# Replacements in a minibinder against ribosomal protein uL29

The target is large ribosomal subunit protein uL29 from Verrucomicrobiota.

Target sequence: MKFSELKDLTLQELLAKSRELRQELFNLRLQQASGQLEKPHRIRQIRRDIARIETRITQLRRQLENKTGQRPCTIKIVPKNNLTIFKQ

Starting binder sequence: SEKEEYIRHLRELFEKLIELAKKGASKEEIKEVIKEAYELYENFLPTPDFTQEDKELYLFFDGLAEDFIEHGKDVFVFEMGEEIIIIDLGPSQ

Predicted starting complex, target first:
């Protein structure tokens, strides 16, 4: 997965992509636990792709926060049905 | 079983992180919880009989502790049930 594929995605699309990758990561961890993991490097690749998505999400959030002059809090919990907080 | 005990402990640490977030806790307080989770999680592998909640709990910590403690990554975004959890420890100015 390349960063250029991510820069045009909305927050919702980035979250959906992350969800897909995390499901694959769990499946790979199950294969690892049963000794059936054929491509061990895949776990590292998935984690790197998730990290790229998280970086893009953070860029979008920091752009909003720079407008307001506020630093993000250390941990923030957002209901999925109220994703407008990224616009605040 | 040992796996059930590990899952219970991870859940306690997750709940502590949530409590710290609600209180606006310091980076250091959050760091200590993540360190404890890393020490617990380090060699833990899942089984097919995990509930959906256990899967989400496991995946919350898969990468969080290792990336934060070992690699200095300071931003994470997770989906947990009906919530999105954003951890942003941010660099100092």
């Amino acid at each position: 997965m390349k960063f250029s594929e991510l820069k045009d995605l909305t927050l919702q699309e980035l979250l959906a992509k992350s969800r897909e990758l995390r499901q694959e990561l769990f499946n790979l961890r199950l294969q690892q636990a049963s000794g059936q993991l054929e491509k061990p490097h895949r776990i590292r690749q998935i984690r790197r792709d998730i990290a790229r998505i998280e970086t893009r999400i953070t860029q979008l959030r920091r752009q909003l926060e720079n407008k307001t002059g506020q630093r993000p809090c250390t941990i923030k919990i957002v209901p999925k049905n109220n994703l407008t907080i990224f616009k605040q | 079983s040992e796996k059930e005990e590990y899952i219970r402990h991870l859940r306690e640490l997750f709940e502590k992180l949530i409590e710290l977030a609600k209180k606006g806790a310091s980076k250091e307080e959050i760091k200590e919880v993540i360190k404890e989770a890393y020490e617990l999680y380090e060699n833990f592998l899942p089984t097919p009989d995990f509930t959906q909640e256990d899967k989400e709990l496991y995946l919350f910590f898969d990468g969080l502790a290792e990336d934060f403690i070992e690699h200095g990554k300071d931003v994470f975004v997770f989906e947990m049930g009906e919530e999105i959890i954003i951890i942003d420890l941010g660099p100092s100015q």

All structures and outcomes here are computed predictions, not measurements, and real binding may differ.

## D62E

Predicted affinity decreases following D62E, so the starting design remains the running best. In binder helix 3, Asp62 forms a salt bridge with target Arg29. Glu62 keeps it and also reaches target Arg47, but contacts elsewhere with target Gln32 and Thr74 disappear. With charge unchanged, the longer side chain may simply fit less well.

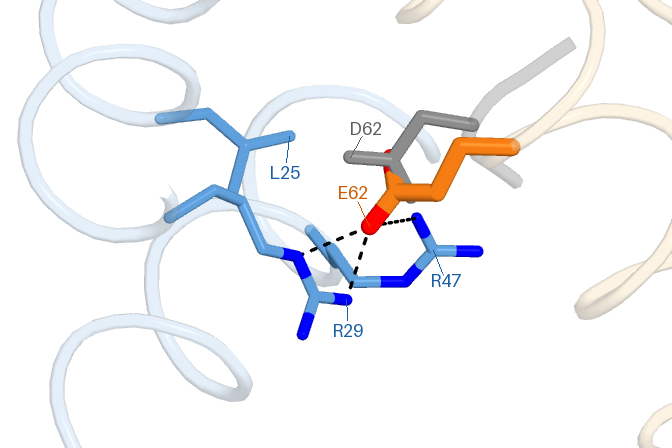
D62E with target Leu25, Arg29 and Arg47, showing the old side chain in gray, the new in orange and target residues in blue. Throughout, dashed lines are the polar contacts of just the one model drawn; only those that persist from model to model count as bonds in the text.

## L45E

After L45E, the binder is predicted to bind as before. Its loop residue Leu45 rests against target Gln32 and Ala33, whereas glutamate meets only Ala33. A hydrophobic side chain seems unnecessary here, though the running best keeps leucine.

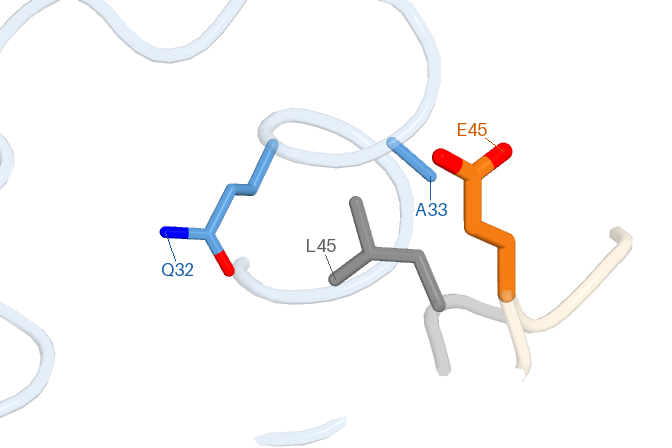
L45E beside target Gln32 and Ala33.

## Y58F, F78Y and E83K

When Y58F, F78Y and E83K are introduced, the modelled complex is weaker, and none is retained. In binder helix 3, Phe58 preserves tyrosine's contacts with target Phe26 and Arg29, and in strand 2, Lys83 still meets target Ile77. In strand 1, Tyr78 largely loses phenylalanine's contact with target Arg22. This may contribute, but the effects cannot be separated.

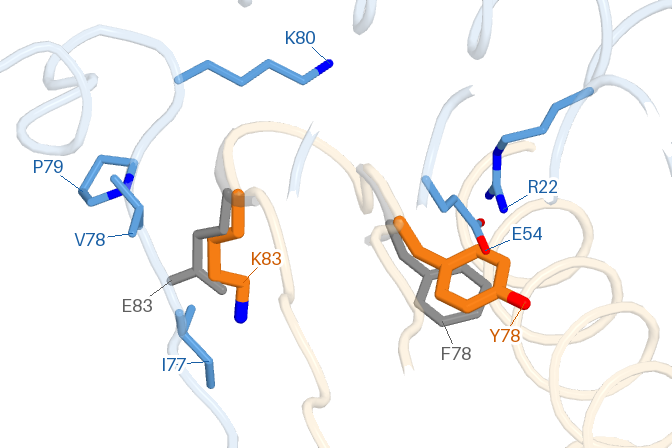
E83K and F78Y with target residues including Arg22, Ile77 and Lys80.

## L17Y

In this model, L17Y appears to leave the binder no better or worse at binding, and leucine stays. Leu17 in helix 1 lies against target Ile75, while tyrosine finds no stable partner. Binder Ile18 and Ile30 also lose target contacts, suggesting that this hydrophobic packing contributes little.

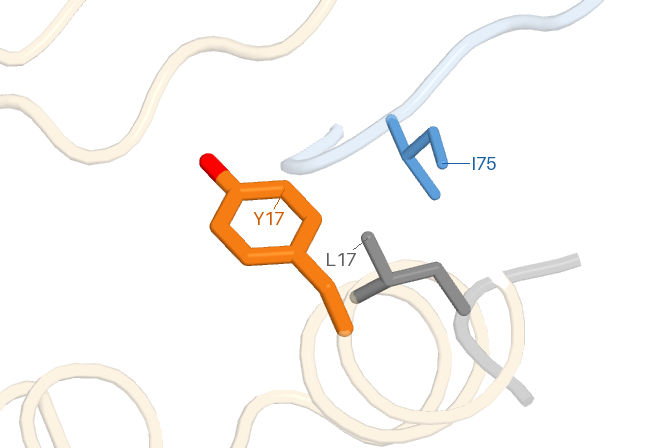
L17Y near target Ile75.

## E83Y

Versus the running best, the E83Y variant is predicted to be an equally good binder and is not adopted. The aromatic ring on strand 2 keeps glutamate's contact with target Ile77 and adds Pro79. Binder Tyr58 meanwhile leaves target Arg29, which pairs with binder Glu66, so gains and losses may balance.

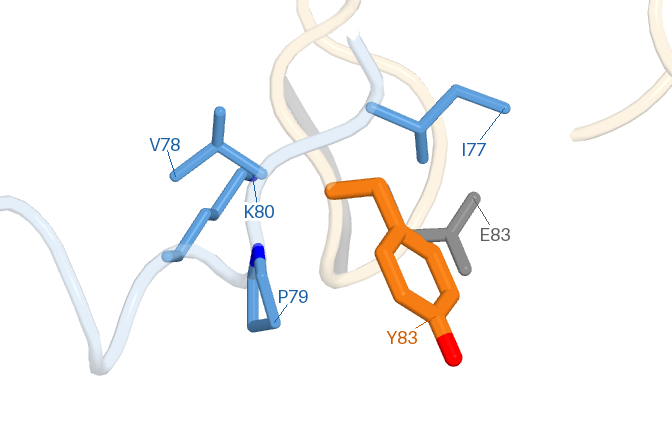
E83Y with target Ile77, Val78, Pro79 and Lys80.

## K55L, I87T and D88W

Introducing K55L, I87T and D88W greatly decreases predicted affinity, and the variant is discarded. Originally, Lys55 in binder helix 3 contacts target Phe26. In strand 2, Ile87 meets target Ile75, while Asp88 forms a salt bridge with target Arg62 and a backbone hydrogen bond with target Thr74. The variant cannot be placed reliably, leaving the cause unresolved.

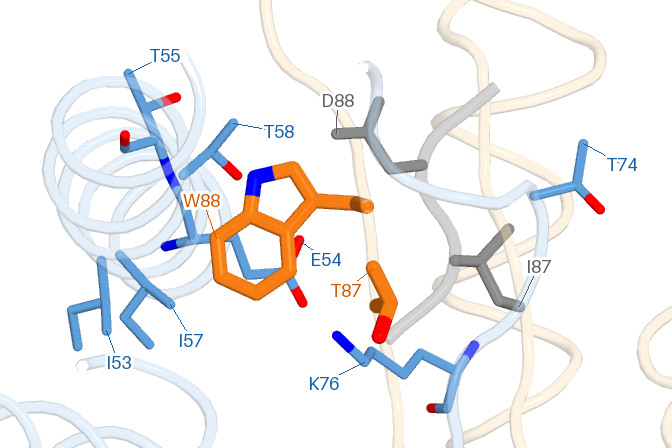
D88W and I87T laid onto the earlier design's pose, with target residues including Glu54, Thr58 and Thr74.

## F76I

Computed affinity is maintained following F76I, and the running best is unchanged. Either side chain on binder strand 1 only grazes target Glu54, which probably explains why exchanging a ring for a branched chain matters little.

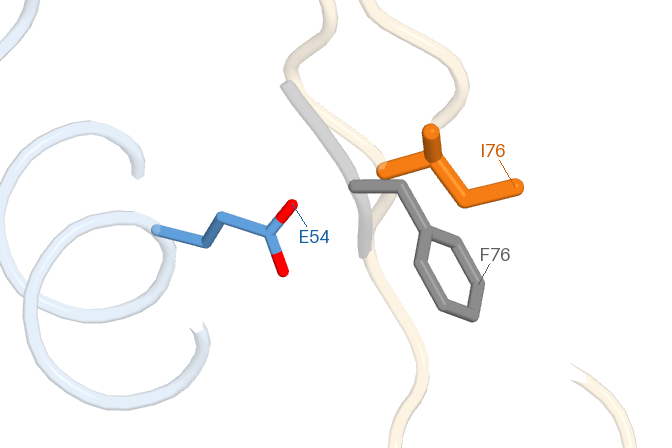
F76I near target Glu54.

## F50Y, L59I and I85K

After F50Y, L59I and I85K, the binder is expected to bind far more loosely, and all are dropped. In the running best, loop residue Phe50 and helix 3 residue Leu59 both contact target Phe26, with Leu59 also reaching target Arg22 and Leu25. Binder Ile85 in strand 2 makes only marginal contact. No reliable complex emerges. Added polarity or altered branching around Phe26 could be responsible, as could the new charge.

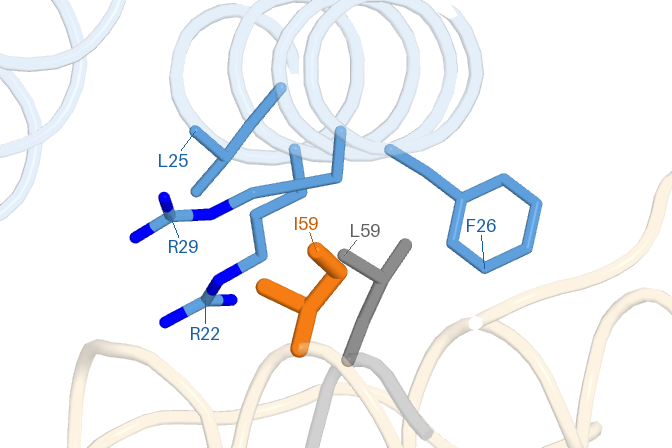
L59I with target Arg22, Leu25, Phe26 and Arg29.

## A25E, L59F and P91L

When A25E, L59F and P91L are introduced, the predicted complex is weaker, and the running best stands. Binder Phe59 keeps contact with target Arg22 and Phe26 but loses Leu25. In the binder's loops, position 25 shifts from brushing target Thr74 to brushing Cys73, and position 91 stays unengaged. The bulky ring is a plausible but unisolated cause.

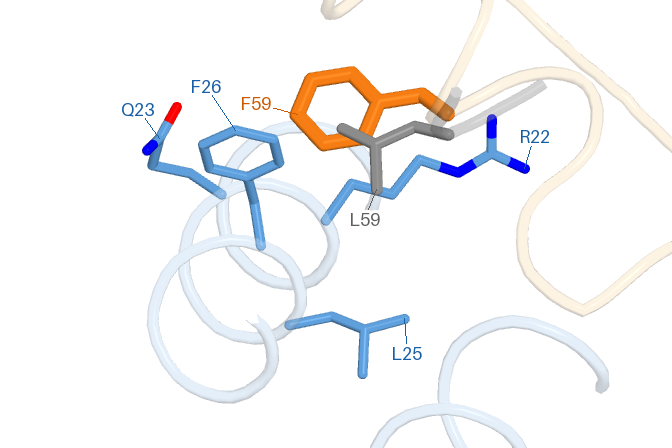
L59F with target Arg22, Gln23, Leu25 and Phe26.

## L59Q, F76H and D88V

In this model, L59Q, F76H and D88V appear to leave the binder much worse at binding, and none is kept. Gln59 brings a polar group to a position that faced target Leu25 and Phe26, Val88 removes the charge that paired with target Arg62, and His76 alters a peripheral site. Without a dependable bound structure, their roles remain uncertain.

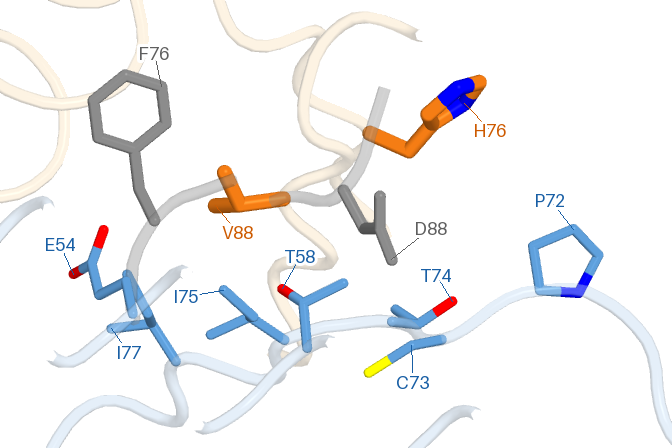
D88V and F76H with target residues including Glu54, Thr58 and Thr74.

## I84W

Versus the running best, the I84W variant is expected to bind equally well, and isoleucine remains. Tryptophan in binder strand 2 loses contact with target Leu83 but retains Leu15, Lys80 and the backbone hydrogen bond to Val78. Strand pairing may matter more here than side-chain size.

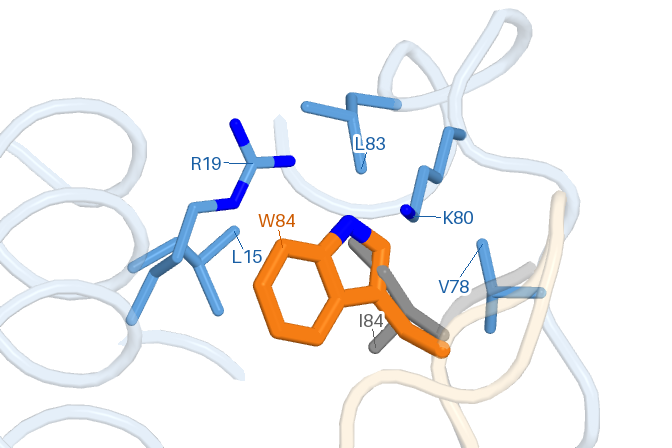
I84W with target residues including Leu15, Val78, Lys80 and Leu83.

## G63A, E83N and D88E

Introducing G63A, E83N and D88E sharply decreases computed affinity, so the variant is set aside. Binder Glu88 keeps its backbone bond but switches its salt bridge from target Arg62 to Arg61 and approaches target Glu65. Binder Asp67 likewise nears target Glu54, so repulsion between acids may contribute. Ala63 in binder helix 3 skims target Arg22 instead of Arg47, and binder Asn83 still contacts target Ile77. No single replacement can be blamed.

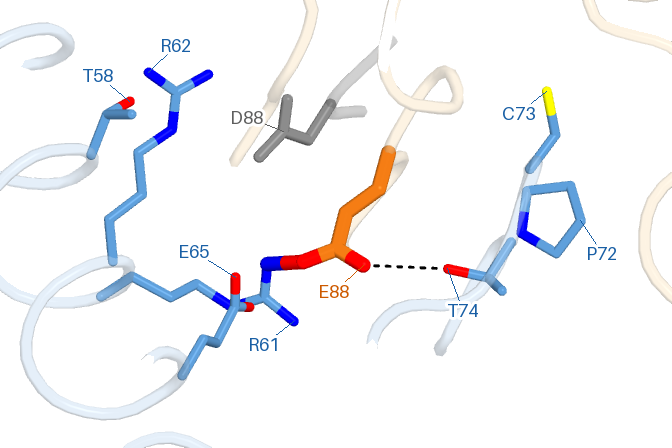
D88E with target residues including Arg61, Arg62, Glu65 and Thr74.

## D62Q

Predicted affinity falls steeply following D62Q, and aspartate is retained. Neutral glutamine cannot form the salt bridge to target Arg29, and no trustworthy arrangement of the complex is found. Together with the smaller loss from glutamate, this suggests that binder position 62 needs both negative charge and a short side chain.

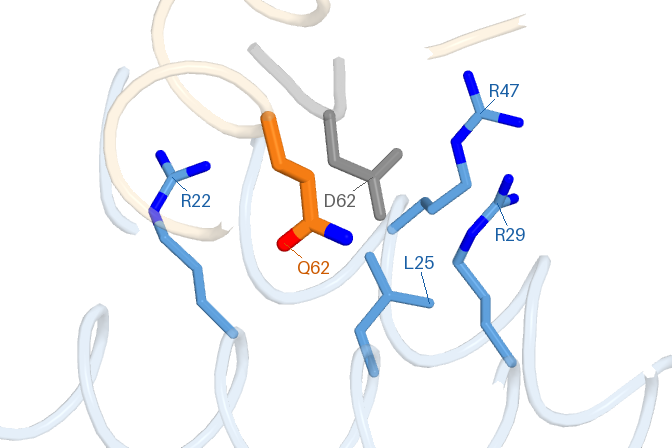
D62Q with target Arg22, Leu25, Arg29 and Arg47.

## D67T

After D67T, the binder is predicted to bind more tightly and becomes the running best. Asp67 in helix 3 forms a salt bridge with target Arg47, whereas threonine has no persistent contact. Arg47 instead pairs with binder Asp62 and lies against binder Glu66, while binder Lys27 reaches target Cys73. Thinning a crowded acidic patch may let the remaining acids engage better, though some packing is lost elsewhere and the contacts do not settle the cause.

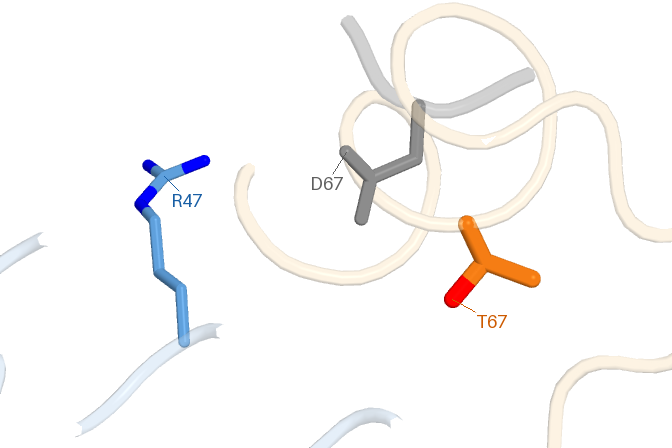
D67T beside target Arg47.

## H71R

When H71R is added, the modelled complex is tighter, and the replacement is carried forward with D67T. His71 in binder helix 3 scarcely reaches target Ala51, while arginine settles against it. Its longer side chain probably supplies packing, since no new salt bridge appears.

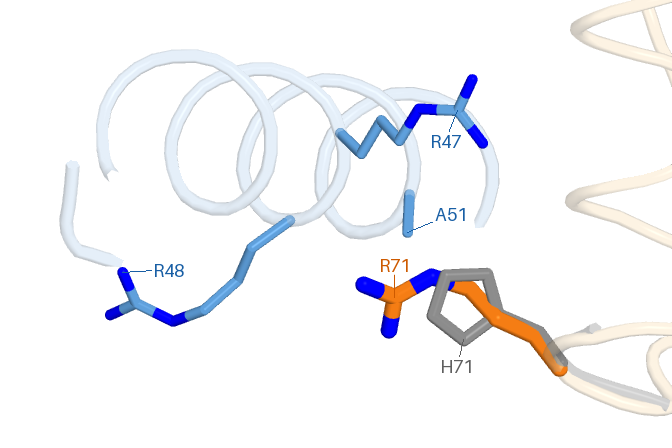
H71R with target Arg47, Arg48 and Ala51.

## A25E

In this model, A25E alone appears to leave binding no better or worse, and it is not adopted. The binder's loop alanine only brushes target Cys73. Glutamate contacts target Cys73 and Thr74 and hydrogen-bonds to the Ile75 backbone, while binder Ile30 leaves Cys73. The cost of partly burying a charge may offset these gains.

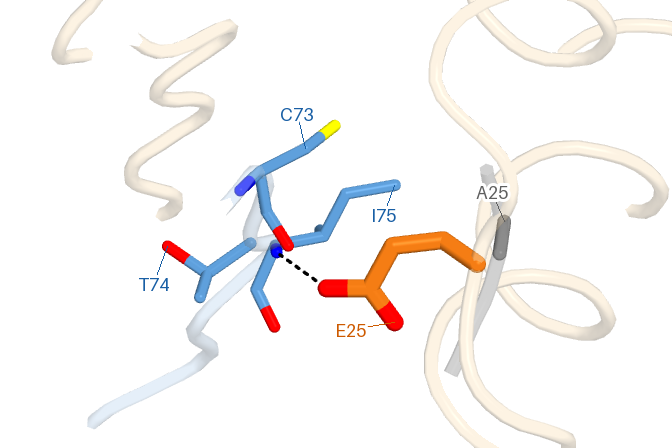
A25E with target Cys73, Thr74 and Ile75.

## L59M, V75E and E83N

Versus the running best, the variant with L59M, V75E and E83N is predicted to be the stronger binder, and all are kept. In binder strand 1, Val75 simply rests on target Thr58. Glu75 preserves that contact, hydrogen-bonds to Thr58 and forms a salt bridge with target Arg61. The binder's flexible Met59 adds target Gln23 to its contacts with Arg22 and Phe26, and binder Asn83 stays against target Ile77. The new polar bonds offer a plausible explanation, but no variant isolates them.

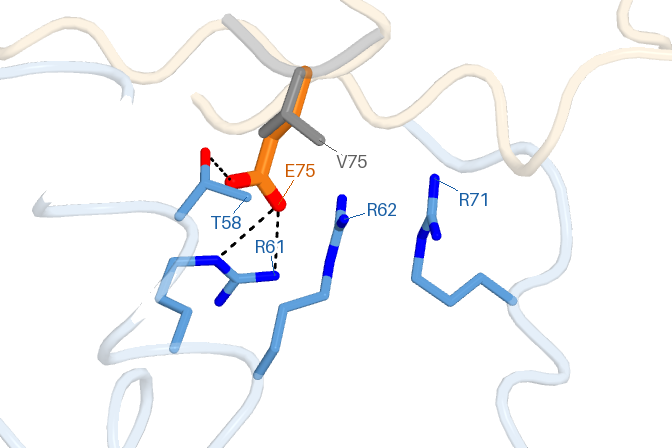
V75E with target Thr58, Arg61, Arg62 and Arg71.

## D88Y

Introducing D88Y leaves predicted affinity unchanged, and aspartate stays. In the running best, Asp88 forms a salt bridge with target Arg71. Tyrosine gives this up but lies against target Arg71 and Pro72 and keeps the backbone bond to Thr74. The same arginine exchanges binder Asp74 for Glu75 as a partner. Ring packing may compensate for the lost charge.

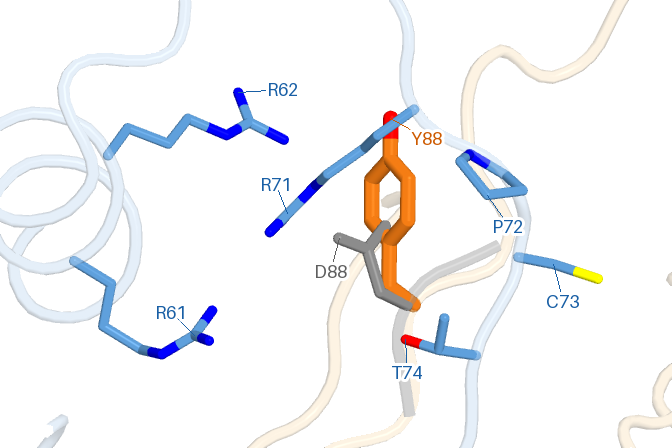
D88Y with target residues including Arg71, Pro72 and Thr74.

## Final design and target preferences

The best design carries L59M, D67T, H71R, V75E and E83N. It is predicted to bind far better than the starting design, with a confidently modelled interface.

Final binder sequence: SEKEEYIRHLRELFEKLIELAKKGASKEEIKEVIKEAYELYENFLPTPDFTQEDKELYMFFDGLAETFIERGKDEFVFEMGENIIIIDLGPSQ

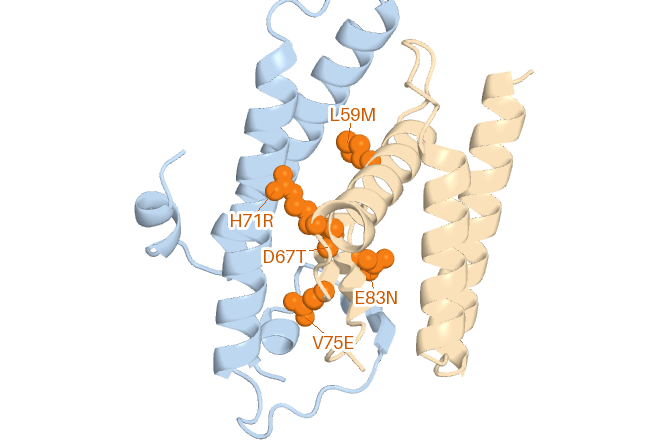
The final complex, with the target pale blue, the binder pale orange and side chains that differ from the start as orange spheres.

The predictions favor well-placed acids facing the target's arginines. The clearest case is binder Asp62 against target Arg29, where both lengthening and neutralizing the side chain are unfavorable. Binder Glu66 pairs with target Arg47, Glu75 with target Arg61, and Glu79 with target Arg19 and Lys80. More negative charge is not always better: threonine is preferred to aspartate at binder position 67, and arginine to histidine at 71.

The favored design also surrounds target Phe26 with largely nonpolar side chains, binder Pro46, Phe50, Tyr58 and Met59. Isoleucine, phenylalanine and glutamine at position 59 warrant caution, although each appears only alongside other replacements. Binder residues 82, 84, 86 and 88 pair through their backbones with the target segment from Thr74 to Lys80. The predictions support preserving this pairing, while larger aromatics at 83, 84 or 88 bring no gain, and an acid reaching toward target Glu65 is probably best avoided.